Student: Which surface of the target, a DUF6559 family protein from Corallincola, does this minibinder cover?

The target: MLKRFFRKWKIRQLTRLLKDLRRQYGKKRYYSKLEVERSLKRKKFIRSAKNMSINDCYAYAMYCSPQLSSRACSAAGVDISYKSMRCDISEVVFGQQRQFDTSSLEQAVQSNLGPSNEHHGEDHGSGEL

The starting binder: NLEEAKERLMEVMKGIMNYLDELIDEYEDINEEIANSLTELAFEIADDFMEAYEKIEELIAQQ

Folding the sequences together gives this model.
Amino acid sequence: MLKRFFRKWKIRQLTRLLKDLRRQYGKKRYYSKLEVERSLKRKKFIRSAKNMSINDCYAYAMYCSPQLSSRACSAAGVDISYKSMRCDISEVVFGQQRQFDTSSLEQAVQSNLGPSNEHHGEDHGSGEL
Amino acid sequence: NLEEAKERLMEVMKGIMNYLDELIDEYEDINEEIANSLTELAFEIADDFMEAYEKIEELIAQQ
């Protein structure tokens, strides 16, 4: 339970790289491994040695080509498949399993003004449905 | 009891992490340096929560 919560939370934080990647490198379908790594460093993502490789791999799965992501994660010794990571990302960002690219990811991030705010409901009930 | 302590820690942890998420999001367009520093802090706090939770689970398993 706790590992799943933090994985979801970390995936949400990794979506914040998109704005930085577009600002630094322009609008691209895929970013290079180096571009993603520089964005991670610039945004001060992940300084813990315990989980560095896994979080990097989720960033690659989110922003790099499938082939590049798979090679980079294999080289890092990460035992999670590209497909599994994409499924995790899709569930966190879209609430369902679906295909996505940086365009649909951008749209989800832009409408992310309160998506997973289950404790924002102040006990009023949510009469705004 | 330890199960109750675990549930309370989980609720506190979720509240703190979600608040940090909101704060990072607020500052991302106001002062990116602050948002980045908060992100670094938030990842460190997440690791500390994980360690504390794992310790409680360990103690429960010894019951």
């Amino acid at each position: 339970m706790l590992k799943r919560f933090f994985r979801k939370w970390k995936i949400r934080q990794l979506t914040r790289l998109l704005k930085d990647l577009r600002r630094q490198y322009g609008k691209k379908r895929y970013y290079s491994k180096l571009e993603v790594e520089r964005s991670l460093k610039r945004k001060k993502f992940i300084r813990s040695a315990k989980n560095m490789s896994i979080n990097d791999c989720y960033a690659y799965a989110m922003y790099c080509s499938p082939q590049l992501s798979s090679r980079a994660c294999s080289a890092a010794g990460v035992d999670i498949s590209y497909k599994s990571m994409r499924c995790d990302i899709s569930e966190v960002v879209f609430g369902q399993q679906r295909q996505f690219d940086t365009s649909s990811l951008e749209q989800a991030v832009q409408s992310n003004l309160g998506p997973s705010n289950e404790h924002h409901g102040e006990d009023h009930g949510s009469g705004e449905l | 009891n330890l199960e109750e302590a675990k549930e309370r820690l989980m609720e506190v942890m979720k509240g703190i992490m979600n608040y940090l998420d909101e704060l990072i999001d607020e500052y991302e367009d106001i002062n990116e340096e602050i948002a980045n520093s908060l992100t670094e802090l938030a990842f460190e706090i997440a690791d500390d929560f994980m360690e504390a939770y794992e310790k409680i689970e360990e103690l429960i398993a010894q019951q």

Tutor: Its two helices cover a hydrophobic patch around target Leu2, Phe5, Phe6 and Trp9, and a basic patch including Arg16, Lys19, Arg23 and Lys43. All structures and outcomes here are computed, not measured.

Student: How does the binder fare with aspartate in place of both Glu28 and Asn36?

Tutor: It is predicted to bind better, and both swaps carry forward. On helix 2, Asp36 turns a hydrogen bond with target Lys43 into a salt bridge. On helix 1, Asp28 keeps target Arg16 and trades Lys43 for Lys19. Extra negative charge plausibly suits this patch, though neither swap is isolated.

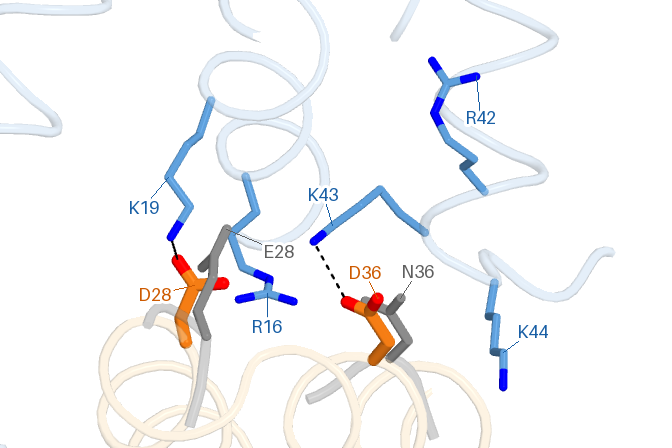
Aspartates at 28 and 36 near target Arg16, Lys19 and Lys43, with old side chains gray, new ones orange and target residues blue. The close-ups each come from a single predicted structure, whose polar contacts are dashed; the description keeps to bonds found in a majority of the models.

Student: Stronger, weaker or unchanged: tryptophan in place of Asp36, valine in place of Glu40 and histidine in place of Asp47?

Tutor: Much weaker, by prediction. Trp36 and Val40 both touch the target, but salt bridges to its Lys43 and Lys10 vanish. Shedding three acids probably hurts against so basic a surface.

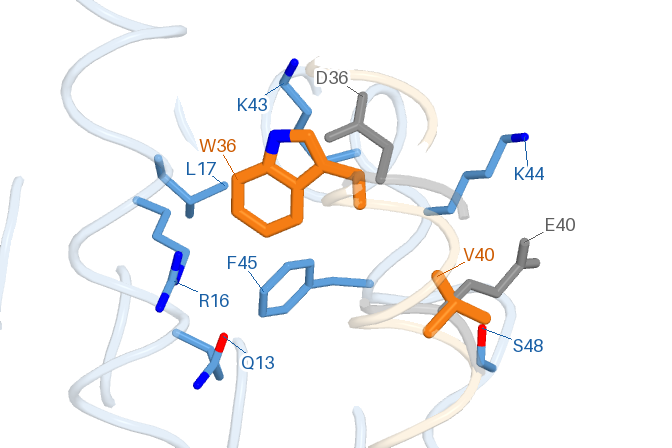
Swaps to Trp36 and Val40 near target Arg16, Lys43 and Lys44.

Student: Should lysine in place of Asp47 and leucine in place of Met50 weaken binding?

Tutor: No, predicted binding roughly matches the best design so far, which stays. Lys47 loses target Lys10, and Leu50 keeps target Leu2 and Phe6 but not Lys3. Those lost contacts seem dispensable.

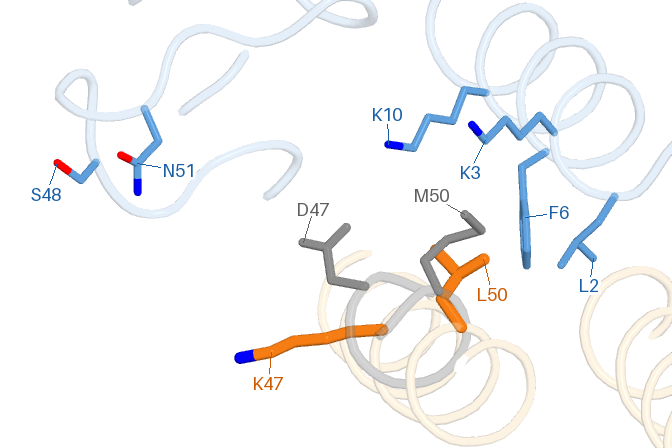
Swaps to Lys47 and Leu50 near target Leu2, Phe6 and Lys10.

Student: Is binding preserved with aspartate in place of Glu32?

Tutor: No, it is predicted to drop. Asp32 pairs with target Lys19 and Arg23 but loses Lys43, perhaps because it is shorter.

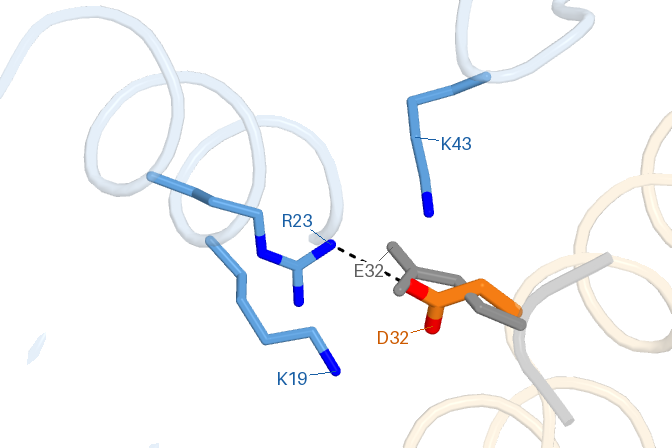
Aspartate in place of Glu32 near target Lys19, Arg23 and Lys43.

Student: True or false: arginine in place of both Lys14 and Ala35 leaves binding about equal?

Tutor: False; modelled binding is worse. Arg14 still rests against target Phe5, but Arg35 brings positive charge beside target Arg16 and Lys43, suggesting repulsion.

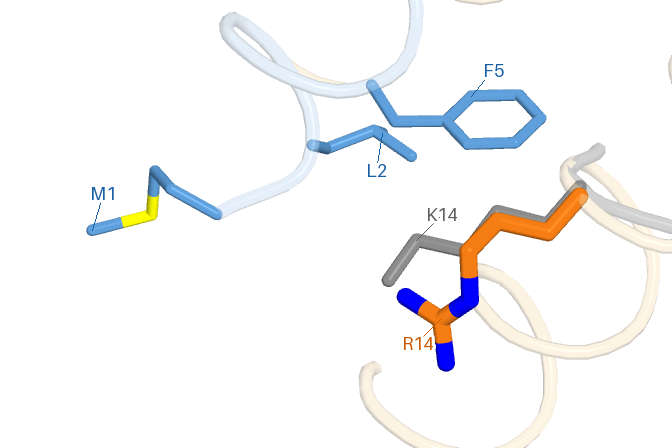
Arginine in place of Lys14 near target Phe5.

Student: How do you rate methionine in place of Glu22, asparagine in place of Glu32 and arginine in place of Glu44?

Tutor: As a worse binder, by prediction. Position 22 makes no lasting contact either way, and Arg44 gains target Ile46. Asn32 only grazes target Arg23 and Lys43, so those lost salt bridges are the likeliest cause.

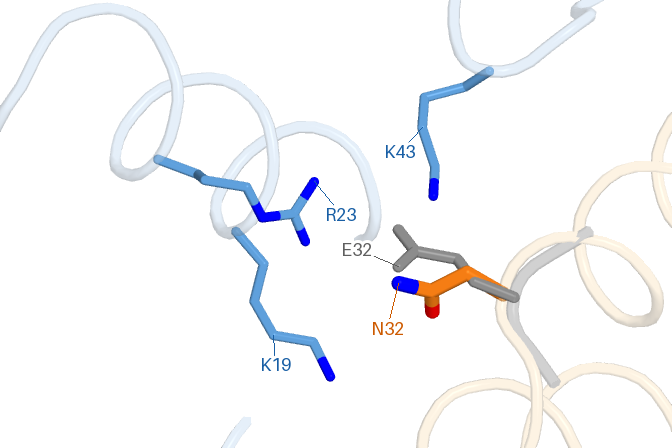
Asparagine in place of Glu32 near target Arg23 and Lys43.

Student: Where does isoleucine in place of Phe43 fall: stronger, weaker or unchanged?

Tutor: Stronger in the predictions, making this the best design so far. On helix 2, Ile43 keeps target Trp9, Lys10 and Phe45, while target Gln13 now meets binder Ile24 instead. Binder Asp47 loses its salt bridge. The smaller hydrophobic side chain may let the helices settle better.

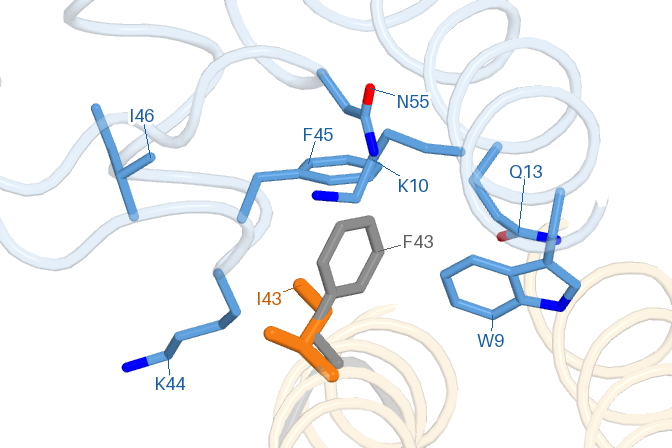
Isoleucine in place of Phe43 near target Trp9, Lys10 and Phe45.

Student: Would glutamine in place of Glu32 bind worse than that design?

Tutor: Yes, it is expected to bind far worse. Salt bridges to target Lys19, Arg23 and Lys43 give way to a hydrogen bond with Lys43. Glutamine is about glutamate's size, which points to charge as the requirement.

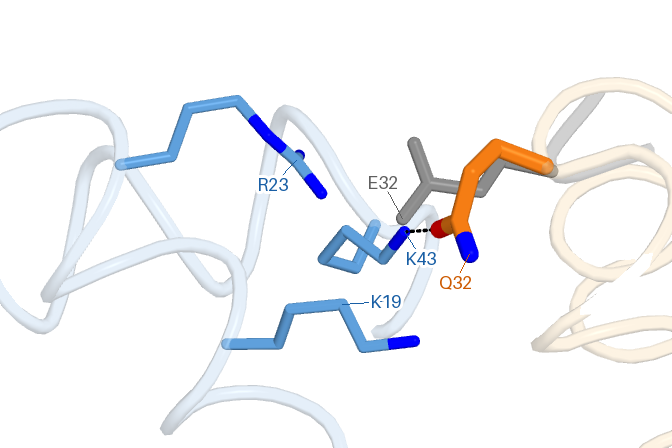
Glutamine in place of Glu32 near target Lys19, Arg23 and Lys43.

Student: Does binding hold with lysine in place of Glu32, glutamate in place of Ala35 and leucine in place of Ala46?

Tutor: No, predicted binding falls sharply, and no reliable bound arrangement emerges. Reversing the charge facing the basic patch is a likely cause, though Leu46 might also crowd target Phe6.

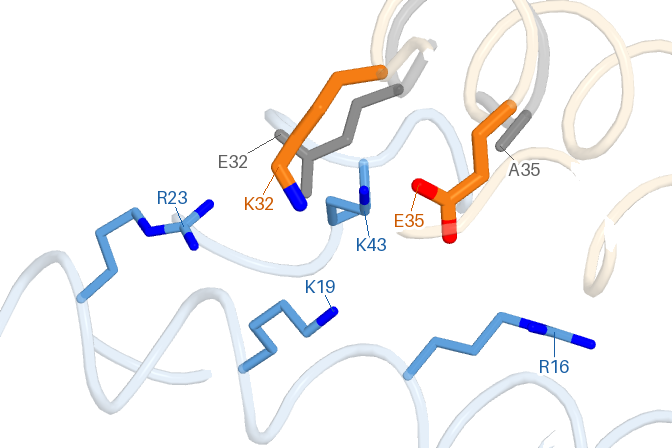
Swaps to Lys32 and Glu35 near target Arg16, Arg23 and Lys43.

Student: Suppose I claim that asparagine in place of Lys14, isoleucine in place of Glu32 and tyrosine in place of Ala46 make little difference. True?

Tutor: False; computed binding is far worse, with the placement too uncertain to read new contacts. Isoleucine cannot form Glu32's salt bridges, and the other swaps may disturb packing against target Phe5 and Phe6.

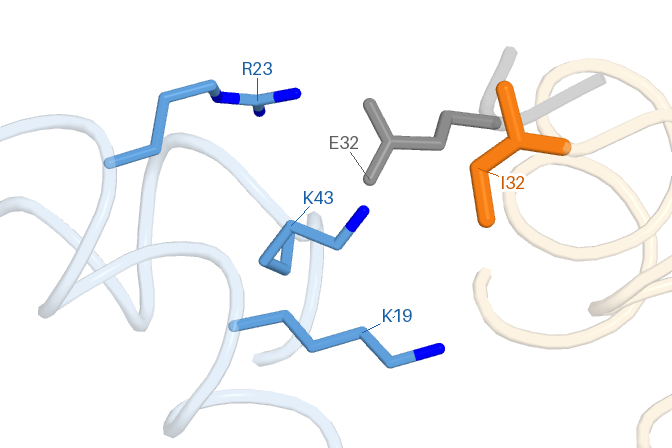
Isoleucine in place of Glu32 near target Lys19, Arg23 and Lys43.

Student: Better, worse or equivalent: isoleucine in place of Thr39 and phenylalanine in place of Tyr53?

Tutor: Worse, as modelled. Phe53 still touches target Leu2. Ile39 lies against target Gln13, Arg16 and Phe45 but lacks threonine's hydrogen bond to Arg16, which may be the cost.

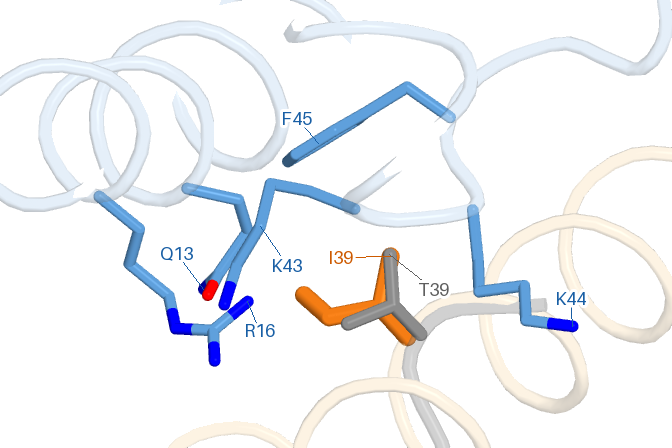
Isoleucine in place of Thr39 near target Gln13, Arg16 and Phe45.

Student: How would you class glutamate in place of Asp28, lysine in place of Glu32 and phenylalanine in place of Asp36?

Tutor: Much weaker by prediction, with no trustworthy picture of the complex. All three old residues form salt bridges with the basic patch, so reversing one charge and removing another probably spoils the match.

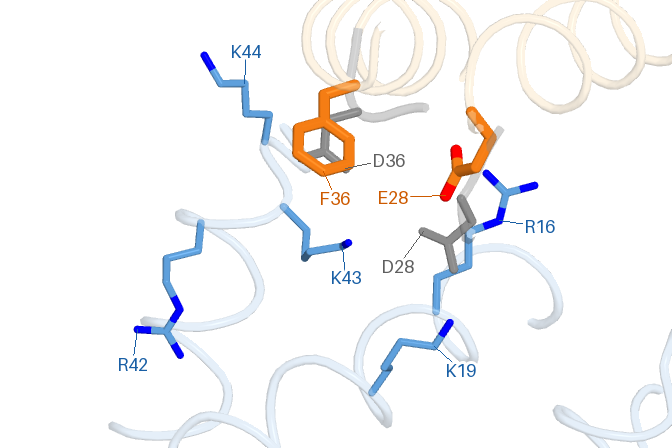
Swaps to Glu28 and Phe36 near target Arg16, Lys19 and Lys43.

Student: Should the variant with tyrosine in place of Ile24 bind worse?

Tutor: Yes, far worse in the predictions. Tyr24 keeps target Arg16 but loses Gln13, and binder Asp28 loses its salt bridge to that arginine. The bulky ring may displace its neighbours on helix 1.

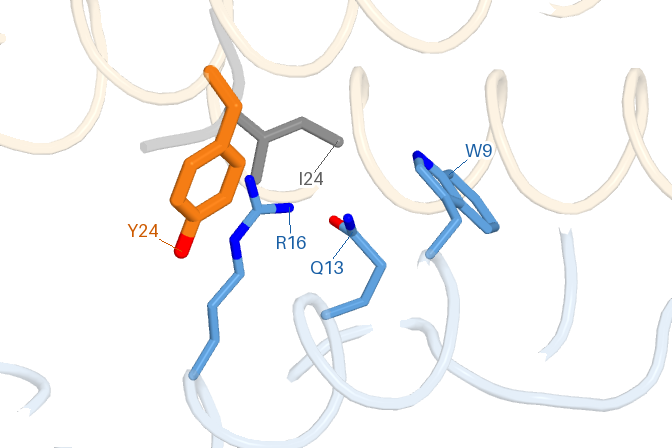
Tyrosine in place of Ile24 near target Trp9, Gln13 and Arg16.

Student: Is binding maintained with serine in place of Ala35 and valine in place of Asp36?

Tutor: No, modelled binding is greatly reduced. Ser35 makes no stable contact. Val36 still touches target Lys43 and Lys44 but forfeits salt bridges to Arg16 and Lys43. Binder Asp21 and Asp25 pick up target Arg16, apparently without compensating.

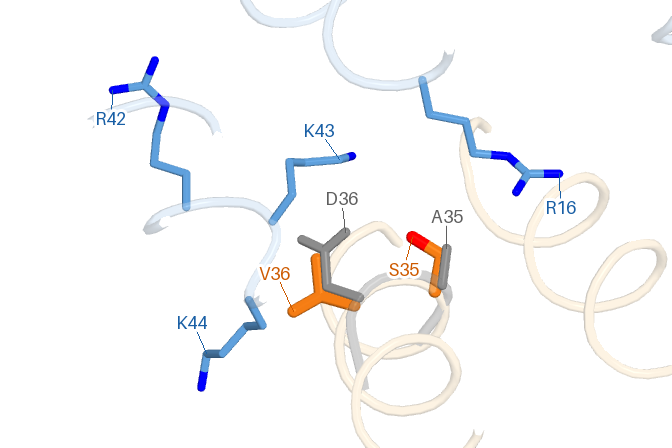
Swaps to Ser35 and Val36 near target Arg16, Lys43 and Lys44.

Student: True or false: the variant with asparagine in place of Ala42 matches the best design so far?

Tutor: False; it is predicted to bind far worse. Both residues touch target Trp9, but binder Met17 loses its backbone hydrogen bond with that tryptophan. A larger, polar group probably fits poorly against the ring.

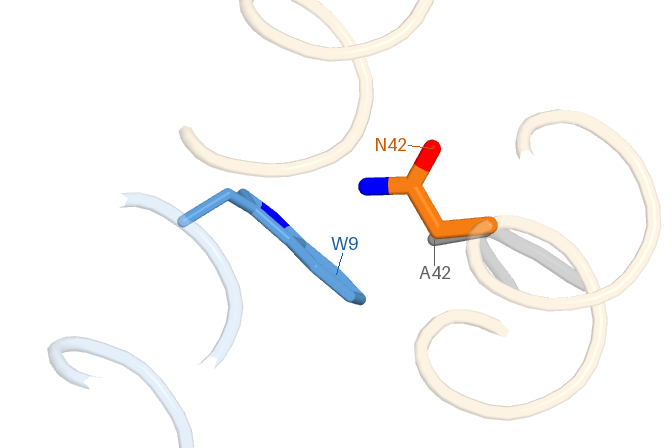
Asparagine in place of Ala42 near target Trp9.

Student: What is the verdict on phenylalanine in place of Met13, tyrosine in place of Lys14 and glutamine in place of Asp47?

Tutor: Predicted binding is better, and all three are kept. Phe13 retains target Leu2 and Phe5 but loses Phe6, while Tyr14 adds target Leu2 to Phe5. Position 47 has no lasting contact either way. Aromatic rings on helix 1 plausibly suit this hydrophobic patch, though no single swap can take the credit.

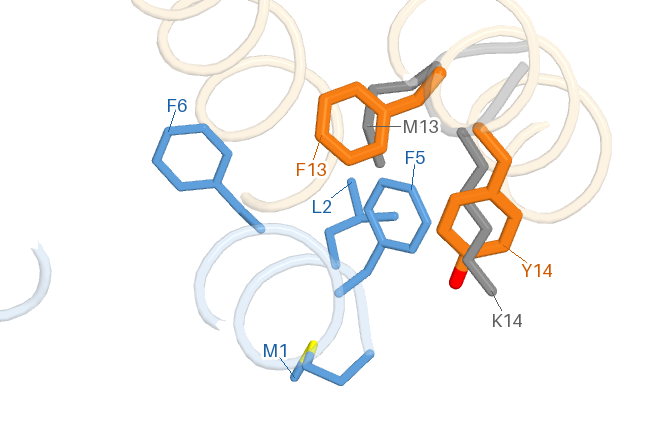
Swaps to Phe13 and Tyr14 near target Leu2, Phe5 and Phe6.

Student: Which design is best overall?

Tutor: That variant, carrying Phe13, Tyr14, Asp28, Asp36, Ile43 and Gln47. It is predicted to bind far better than the start, with a confidently modelled interface.

Its sequence: NLEEAKERLMEVFYGIMNYLDELIDEYDDINEEIADSLTELAIEIAQDFMEAYEKIEELIAQQ

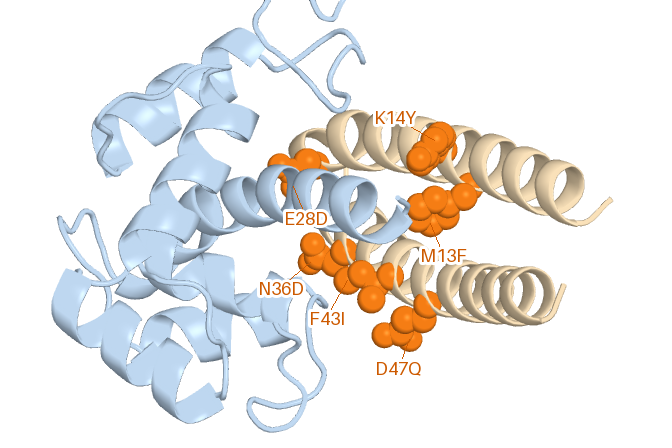
The final complex, with the target pale blue, the binder pale orange and side chains that differ from the start as orange spheres.

Student: So what does this target want from a binder?

Tutor: The predictions favor acids at binder positions 28, 32 and 36, facing the basic patch. Glutamate suits 32, apparently for both charge and reach. They also favor isoleucine at 24 and 43, a small alanine at 42 and, on evidence from combined swaps, threonine at 39 and aromatics at 13 and 14. They disfavor removing the acid at 32 or 36, placing positive charge beside the basic patch, a bulky ring at 24, and a larger polar side chain against target Trp9.